Interviewer: The target is a bacterial UPF0033 domain-containing protein: MIKIDCLGYSCPIPVIKLKQKHSLIMEGEEILLVTDHNLAVENIEYYCNLNKFKCSSEEVIDGVWEITISK

The starting antibody Fv, with heavy (HC) and light (LC) chains each numbered sequentially, is: VH: EVQLVQSGAEVKKPGSSVKVSCKASGGSLSLSASSWVRQAPGQGLEWMGAIILDFGIINYAQKFQGRVTITADESTSTAYMELSSLRSEDTAVYYCARTPYKEDNTAYWGQGTLVTVSS VL: NFMLTQPHSVSESPGKTVTISCTRSSGDIGDHYVQWYQQRPGSAPTTVIYEDSKRPSGVPDRFSGSIDSSSNSASLTISGLKTEDEADYYCQSSDVFTPLGIFGGGTKLTVL

Computed backbone of the complex, before any changes:
Amino acid sequence: MIKIDCLGYSCPIPVIKLKQKHSLIMEGEEILLVTDHNLAVENIEYYCNLNKFKCSSEEVIDGVWEITISK
Amino acid sequence: EVQLVQSGAEVKKPGSSVKVSCKASGGSLSLSASSWVRQAPGQGLEWMGAIILDFGIINYAQKFQGRVTITADESTSTAYMELSSLRSEDTAVYYCARTPYKEDNTAYWGQGTLVTVSS
Amino acid sequence: NFMLTQPHSVSESPGKTVTISCTRSSGDIGDHYVQWYQQRPGSAPTTVIYEDSKRPSGVPDRFSGSIDSSSNSASLTISGLKTEDEADYYCQSSDVFTPLGIFGGGTKLTVL
């Protein structure tokens, strides 16, 4: 599992960082992405939909989301 | 529900620029991608680029990189595509399209704008 | 860097069934959603299939879409052909951040 820390970053930076790992996701790697921007969660869900990636998000504390991404 | 209305046909000279507008009525630019697609006479559909305003993403087809500029004005629900350094092979119908990224991700298309580039 | 290849034209009689293929040149066709668009002469395209096999509201159920991983292709199937189905049909697949990305070359359907 690869962790991407996106605390303090606004769109589009979190999805750009996720895109840098795209080939690893295709190879079967799991990604855990952490963000404090709600719009970044929606952006990552859209990216996952376009690529048929599994995407689940959870607000683990108020204003902080963890997103699990896998093929 | 959402209707896309594009600006009227244009006749341009080689080397000039064209800017086509696409206004959404009955909805907003949010929660969707705005794409531009062209079709030369007798040819197929060719994607030019897209803007995803909410996410701050603009992406262009490599063929048009450096000549195309896609912008949007959320307050008027209008997307724009500007193509510079026009050549005769840029003669085409230019379409805008809107793809929602939540619920019923079906693309909606504008009526098309004919741009004729002739010397 | 991939292409979607469609037959240039197909024809079939009213009431019959036609299938239009869309073959991906590289990468797995199943890794991204495939859309299908209908374009009548002089008109803008309209969506008949999205997300591989879903129909927008108002599109009749005689339009269906499918994916065949073994041939690396998508198919649009139109049953009970009507003369109004005569149009150009385009497949399209997205990549990463390319909504409405790569289009197939288009297929002219003649109903006769």
């Amino acid at each position: 599992m690869i962790k991407i820390d996106c605390l303090g970053y606004s769109c589009p930076i979190p999805v750009i960082k996720l895109k840098q790992k795209h080939s690893l996701i295709m190879e079967g790697e799991e990604i855990l992405l952490v963000t404090d921007h709600n719009l970044a969660v929606e952006n990552i869900e859209y990216y996952c939909n376009l690529n048929k990636f599994k995407c689940s998000s959870e607000e683990v504390i108020d204003g902080v989301w963890e997103i699990t991404i896998s093929k | 529900e959402v209707q896309l209305v594009q600006s009227g046909a244009e006749v341009k000279k080689p080397g000039s620029s064209v800017k086509v507008s696409c206004k959404a009525s009955g909805g907003s630019l949010s929660l969707s991608a705005s794409s531009w697609v062209r079709q030369a006479p007798g040819q197929g559909l060719e994607w030019m680029g897209a803007i995803i305003l909410d996410f701050g993403i603009i992406n262009y087809a490599q063929k048009f990189q450096g000549r195309v500029t896609i912008t949007a004005d959320e307050s008027t629900s209008t997307a724009y595509m500007e193509l510079s350094s026009l050549r005769s092979e840029d003669t085409a119908v230019y379409y805008c399209a809107r793809t929602p990224y939540k619920e019923d991700n079906t693309a909606y298309w504008g009526q098309g704008t004919l741009v004729t580039v002739s010397s | 860097n991939f292409m979607l290849t469609q037959p240039h034209s197909v024809s079939e009689s009213p009431g019959k069934t036609v299938t239009i293929s869309c073959t991906r040149s590289s990468g797995d066709i199943g890794d991204h959603y495939v859309q299908w668009y209908q374009q009548r002469p002089g008109s803008a395209p309209t969506t008949v299939i999205y997300e591989d096999s879903k129909r927008p509201s108002g599109v009749p159920d005689r339009f269906s879409g499918s994916i065949d991983s073994s041939s690396n292709s998508a198919s649009l199937t139109i049953s009970g052909l009507k003369t109004e189905d005569e149009a150009d049909y385009y497949c399209q697949s997205s990549d990463v951040f390319t909504p409405l990305g790569i289009f197939g070359g288009g297929t002219k359907l003649t109903v006769l």

Designer: All structures and effects on binding here are computational predictions, not measurements.

Interviewer: How does HC F55H + LC H32V + LC V96I fare?

Designer: It ranks far lower than the parent. In the parent, HC F55 in CDR-H2 lies against target L39, E42, N43 and Y46, LC H32 hydrogen-bonds to target N51, and LC V96 touches target K19 and Y47. The variant has no reliable pose, so blame cannot be assigned.

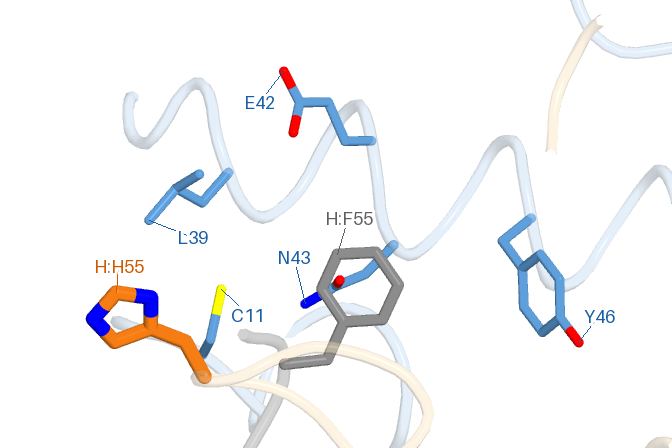
HC F55H near target L39, E42, N43 and Y46, with the old side chain gray, the new orange and the target blue. Throughout, dashed lines are the polar contacts of just the one model drawn; the discussion ignores those that don't recur across predictions.

Interviewer: And HC K102T, in CDR-H3?

Designer: Far lower, with no dependable placement. The lysine only grazes target E42, so contacts hardly explain the drop, though its positive charge may matter.

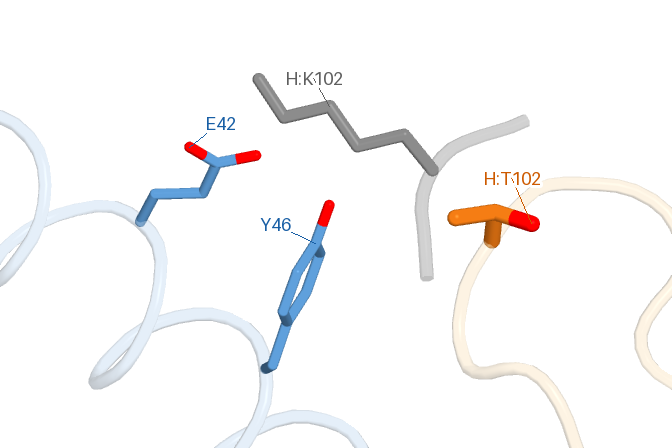
HC K102T with target E42 and Y46.

Interviewer: What about HC F55I + HC N105Q + LC Y33F?

Designer: That also ranks far lower, its pose uncertain. HC 55 loses its ring, and LC Y33, beside target N49 and K52, loses its hydroxyl. HC N105 has no stable contact to lose.

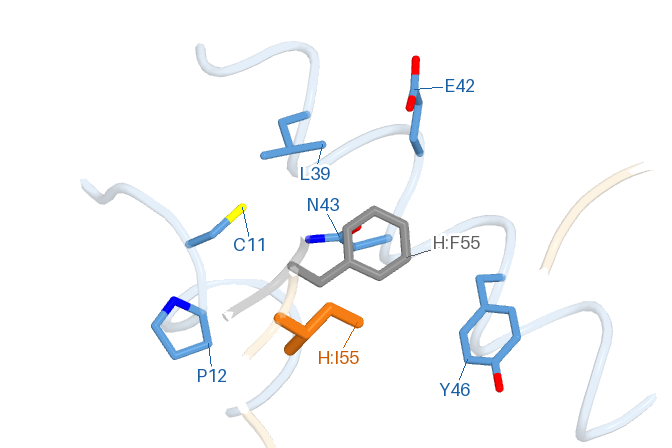
HC F55I near target L39, E42, N43 and Y46.

Interviewer: HC F55S + LC V96W + LC F97V?

Designer: This variant ranks lower and cannot be placed reliably. It enlarges LC 96 in CDR-L3 and removes two contacting rings, including LC F97 against target V15 and K19, which may upset the fit.

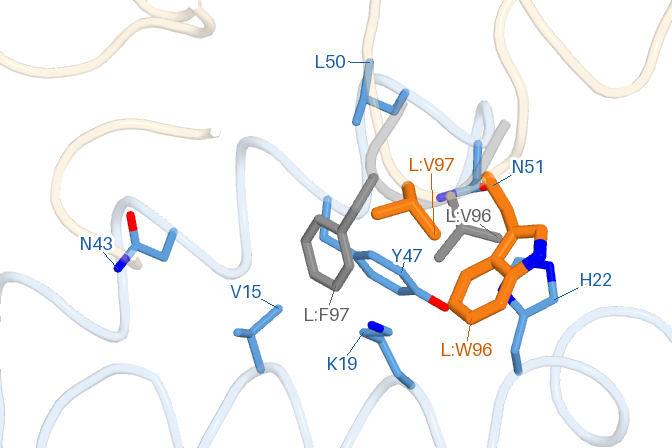
LC V96W + LC F97V near target V15, K19 and Y47.

Interviewer: Within CDR-H2, how about HC F55L + HC G56Q + HC I57F?

Designer: Lower, without a clear pose. HC G56 brushes target P12 and HC I57 rests on it, so larger residues might crowd that spot.

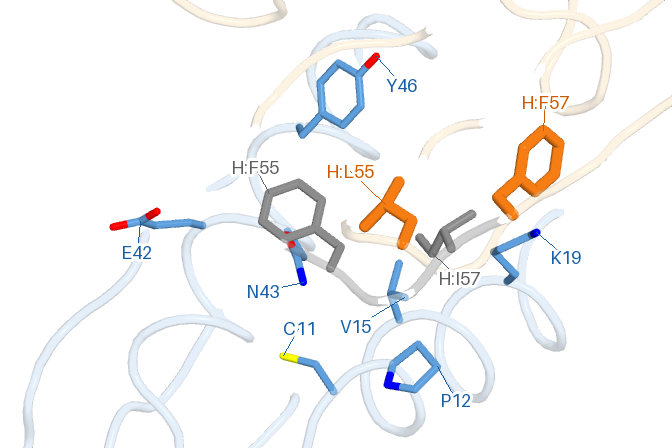
HC F55L + HC I57F near target P12, V15 and Y46.

Interviewer: And HC F55R + HC Y101L + LC Y33F?

Designer: It ranks below the parent, its geometry unresolved. Both HC rings normally lie against target Y46, but their effects cannot be separated from the LC substitution.

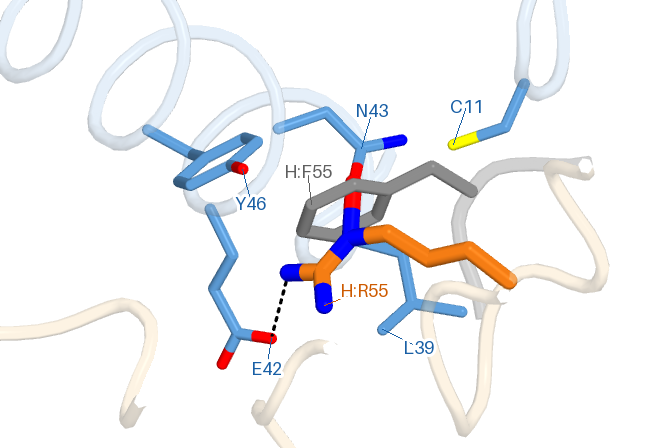
HC F55R near target E42, N43 and Y46.

Interviewer: What does HC K102E do?

Designer: It ranks far lower. No trustworthy pose emerges, but glutamate could repel target E42. Since neutral threonine also fares badly, losing the lysine seems the common cause.

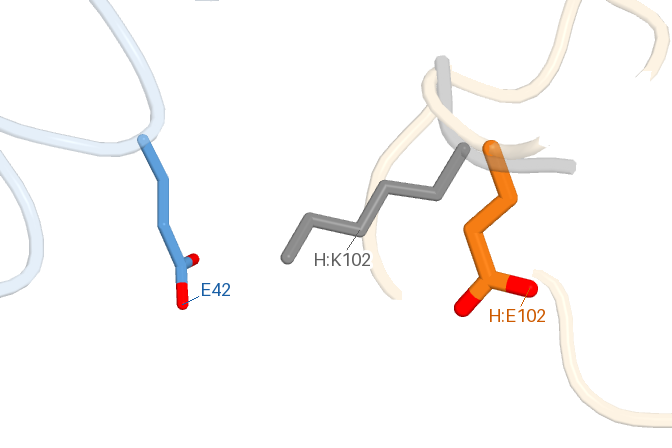
HC K102E with target E42.

Interviewer: LC D52S, in CDR-L2?

Designer: It ranks about level, so the parent stays. The salt bridge to target K52 disappears, but the antibody sits differently, which may offset the loss.

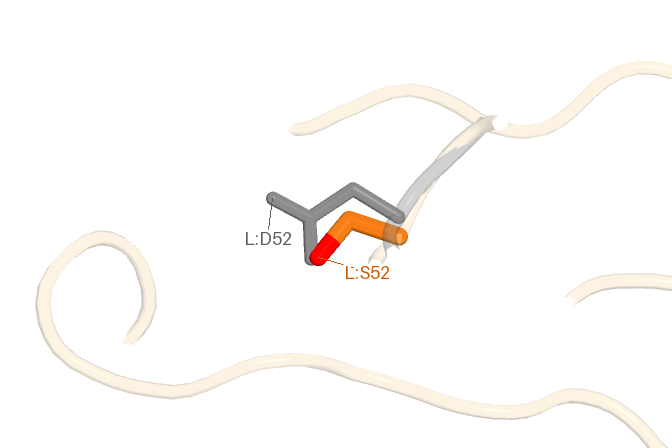
LC D52S, with the parent laid onto the new pose.

Interviewer: And HC Y101I, in CDR-H3?

Designer: This ranks higher and becomes the parent. Isoleucine meets target Y46 as tyrosine does, so that contact apparently needs no ring, though it doesn't explain the gain.

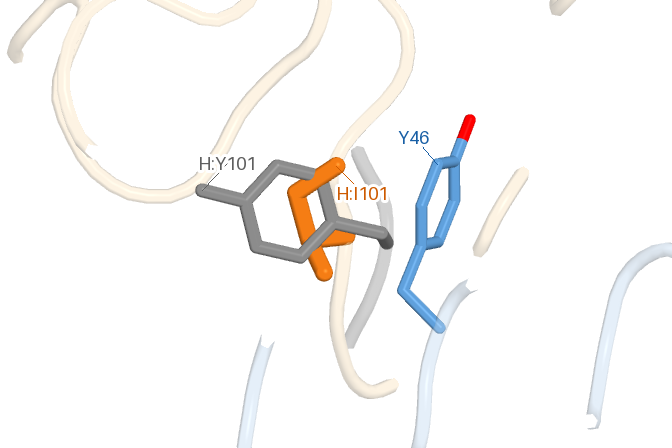
HC Y101I with target Y46.

Interviewer: How does HC F55L do alone?

Designer: It ranks lower. Leucine keeps target N43 and Y46 and trades E42 for V15. Elsewhere, LC D31 gains a salt bridge to target K71, but LC H32 loses target N51 and LC V96 loses target Y47, which may outweigh it.

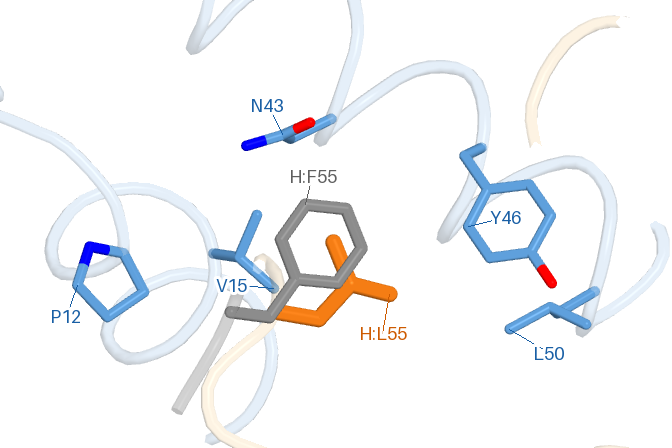
HC F55L near target V15, N43 and Y46, with the parent laid onto the new pose.

Interviewer: HC F55Y + LC G30Y + LC H32N?

Designer: Far lower, with no convincing pose. In the parent's CDR-L1, LC G30 makes a backbone hydrogen bond to target K52, and LC H32 bonds to target N51. Replacing flexible glycine might distort this loop, but no substitution is isolated.

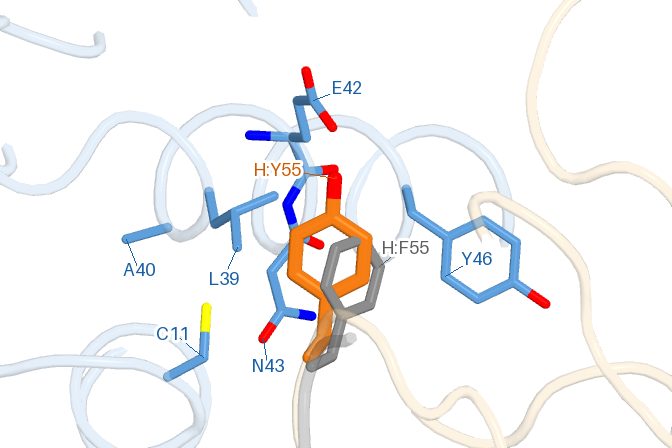
HC F55Y near target E42, N43 and Y46, laid onto the parent's pose.

Interviewer: What about HC F55Y + LC F97A + LC P99V?

Designer: The combination ranks lower. HC Y55 adds hydrogen bonds to target E42's backbone and, through its own backbone, to target N43, while LC V99 reaches target L50. However, LC A97 loses the phenylalanine's contact with target K19, possibly the greater cost.

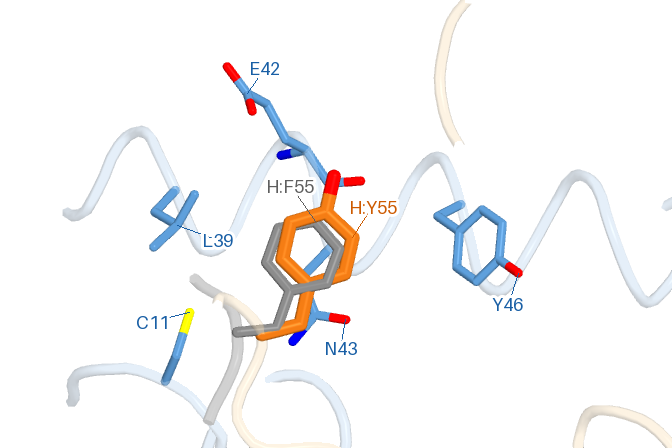
HC F55Y with target L39, E42, N43 and Y46.

Interviewer: And HC D54E + HC F55R + HC K102N?

Designer: It ranks far lower, and its placement is uncertain. HC D54 only skims target C11 and L39, but in this parent HC K102 forms a salt bridge with target E42. Removing that lysine probably contributes, given the single substitutions there.

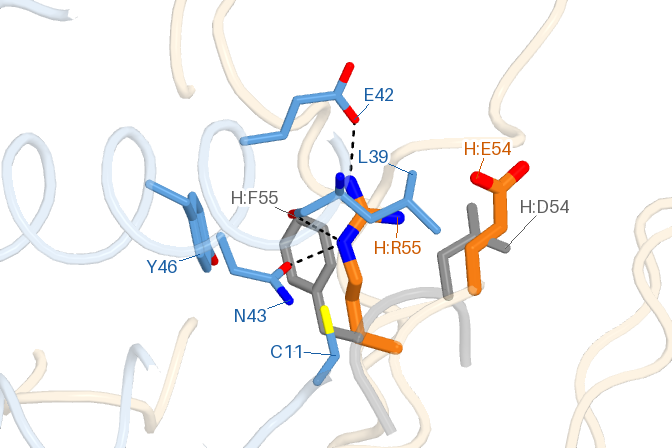
HC D54E + HC F55R near target L39, E42 and Y46.

Interviewer: LC D52A?

Designer: Lower. Alanine cannot keep the salt bridge to target K52, and the pose changes. Serine loses the same bridge without penalty in the earlier parent, so polarity or context may also matter.

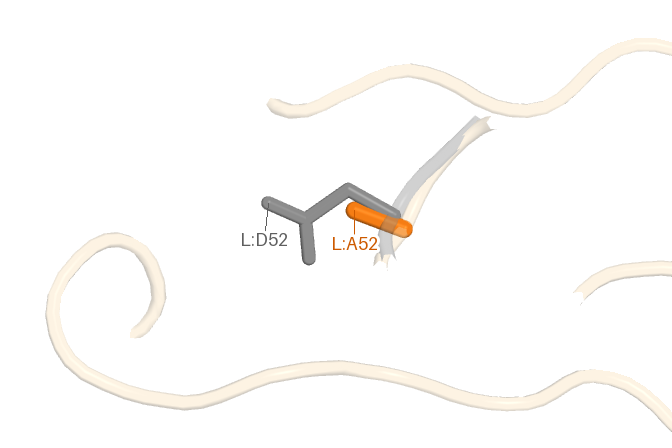
LC D52A, with the parent laid onto the new pose.

Interviewer: How about HC N105Q, in CDR-H3?

Designer: It ranks higher and is carried forward alongside HC Y101I. Asparagine scarcely reaches target N49, whereas glutamine, one methylene longer, hydrogen-bonds to it. That reach plausibly explains the gain.

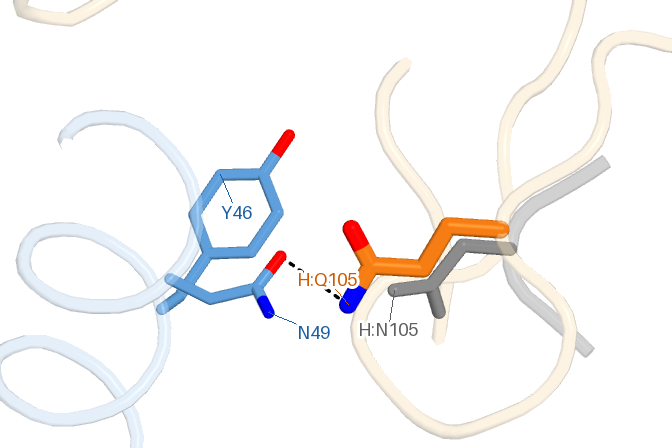
HC N105Q with target Y46 and N49.

Interviewer: And HC D54A + HC F55L + HC I101Y?

Designer: This ranks higher, making it the parent. The pose shifts, and the backbone of HC A54 bonds to target N43, whereas aspartate only brushed target L39. HC L55 exchanges target L39 and E42 for V15 and Y47, keeping N43 and Y46. The restored HC Y101 touches target Y46 and N49. HC A33 gains a backbone hydrogen bond to target Y46, while LC H32 and LC F97 let go of target N51 and K19, respectively. Leucine alone ranks lower, so its value seems to depend on its neighbours.

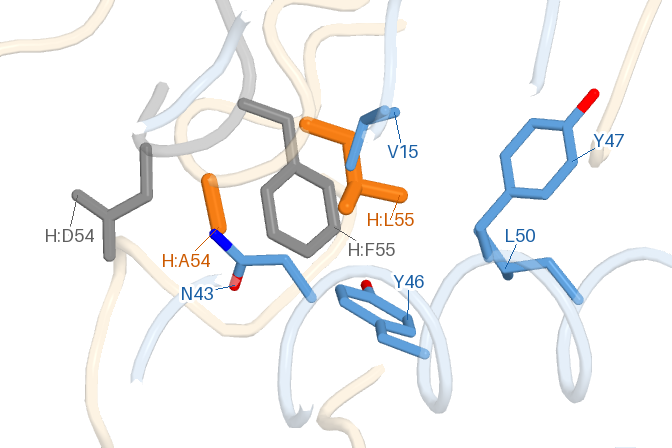
HC D54A + HC F55L near target V15, N43, Y46 and Y47, with the earlier parent laid onto the new pose.

Interviewer: What does LC D31L do, in CDR-L1?

Designer: It ranks far lower, with no reliable pose. The aspartate lies against target M26 and forms a salt bridge with target K71. Leucine might suit methionine but cannot pair with lysine, a likely reason for the drop.

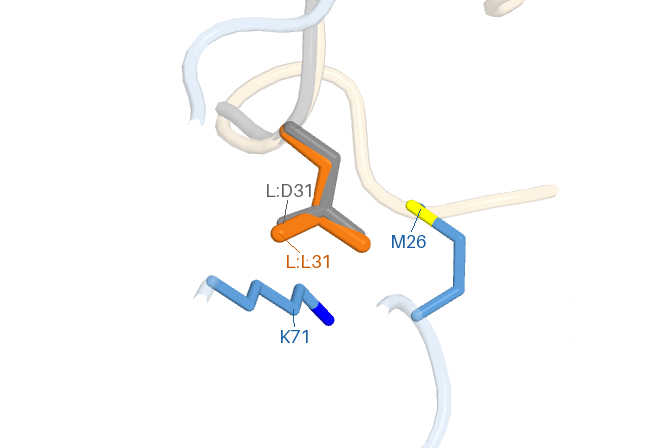
LC D31L with target M26 and K71, laid onto the parent's pose.

Interviewer: Which design ranks highest overall?

Designer: The one carrying HC D54A + HC F55L + HC N105Q. It ranks far higher than the start, with a moderately confident predicted interface: VH: EVQLVQSGAEVKKPGSSVKVSCKASGGSLSLSASSWVRQAPGQGLEWMGAIILALGIINYAQKFQGRVTITADESTSTAYMELSSLRSEDTAVYYCARTPYKEDQTAYWGQGTLVTVSS VL: NFMLTQPHSVSESPGKTVTISCTRSSGDIGDHYVQWYQQRPGSAPTTVIYEDSKRPSGVPDRFSGSIDSSSNSASLTISGLKTEDEADYYCQSSDVFTPLGIFGGGTKLTVL

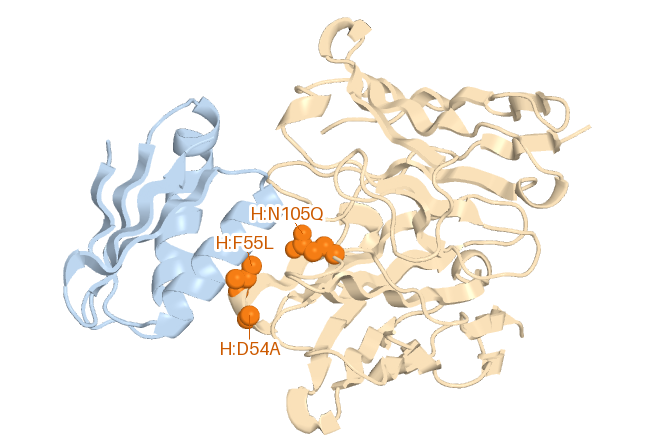
The whole complex, with the target pale blue, the binder pale orange and side chains differing from the start as orange spheres.

Interviewer: What does this target want from a binder?

Designer: The predictions favor hydrophobic side chains around the helix residue Y46 of the target, supplied by HC L31, I52, L55 and Y101. Isoleucine also serves at HC 101, and leucine at HC 55 is favored only in combination, with small HC A54 beside it. Glutamine suits HC 105, although its bond to target N49 is not among the best design's main contacts.

Around that core, they favor complementary charges: HC K102 for target E42, LC D31 for target K71 and, less decisively, LC D52 for target K52, which LC G30 and Y33 also contact. They argue against removing the charge at HC 102 or LC 31, and against counting on added contacts when existing ones are lost in exchange.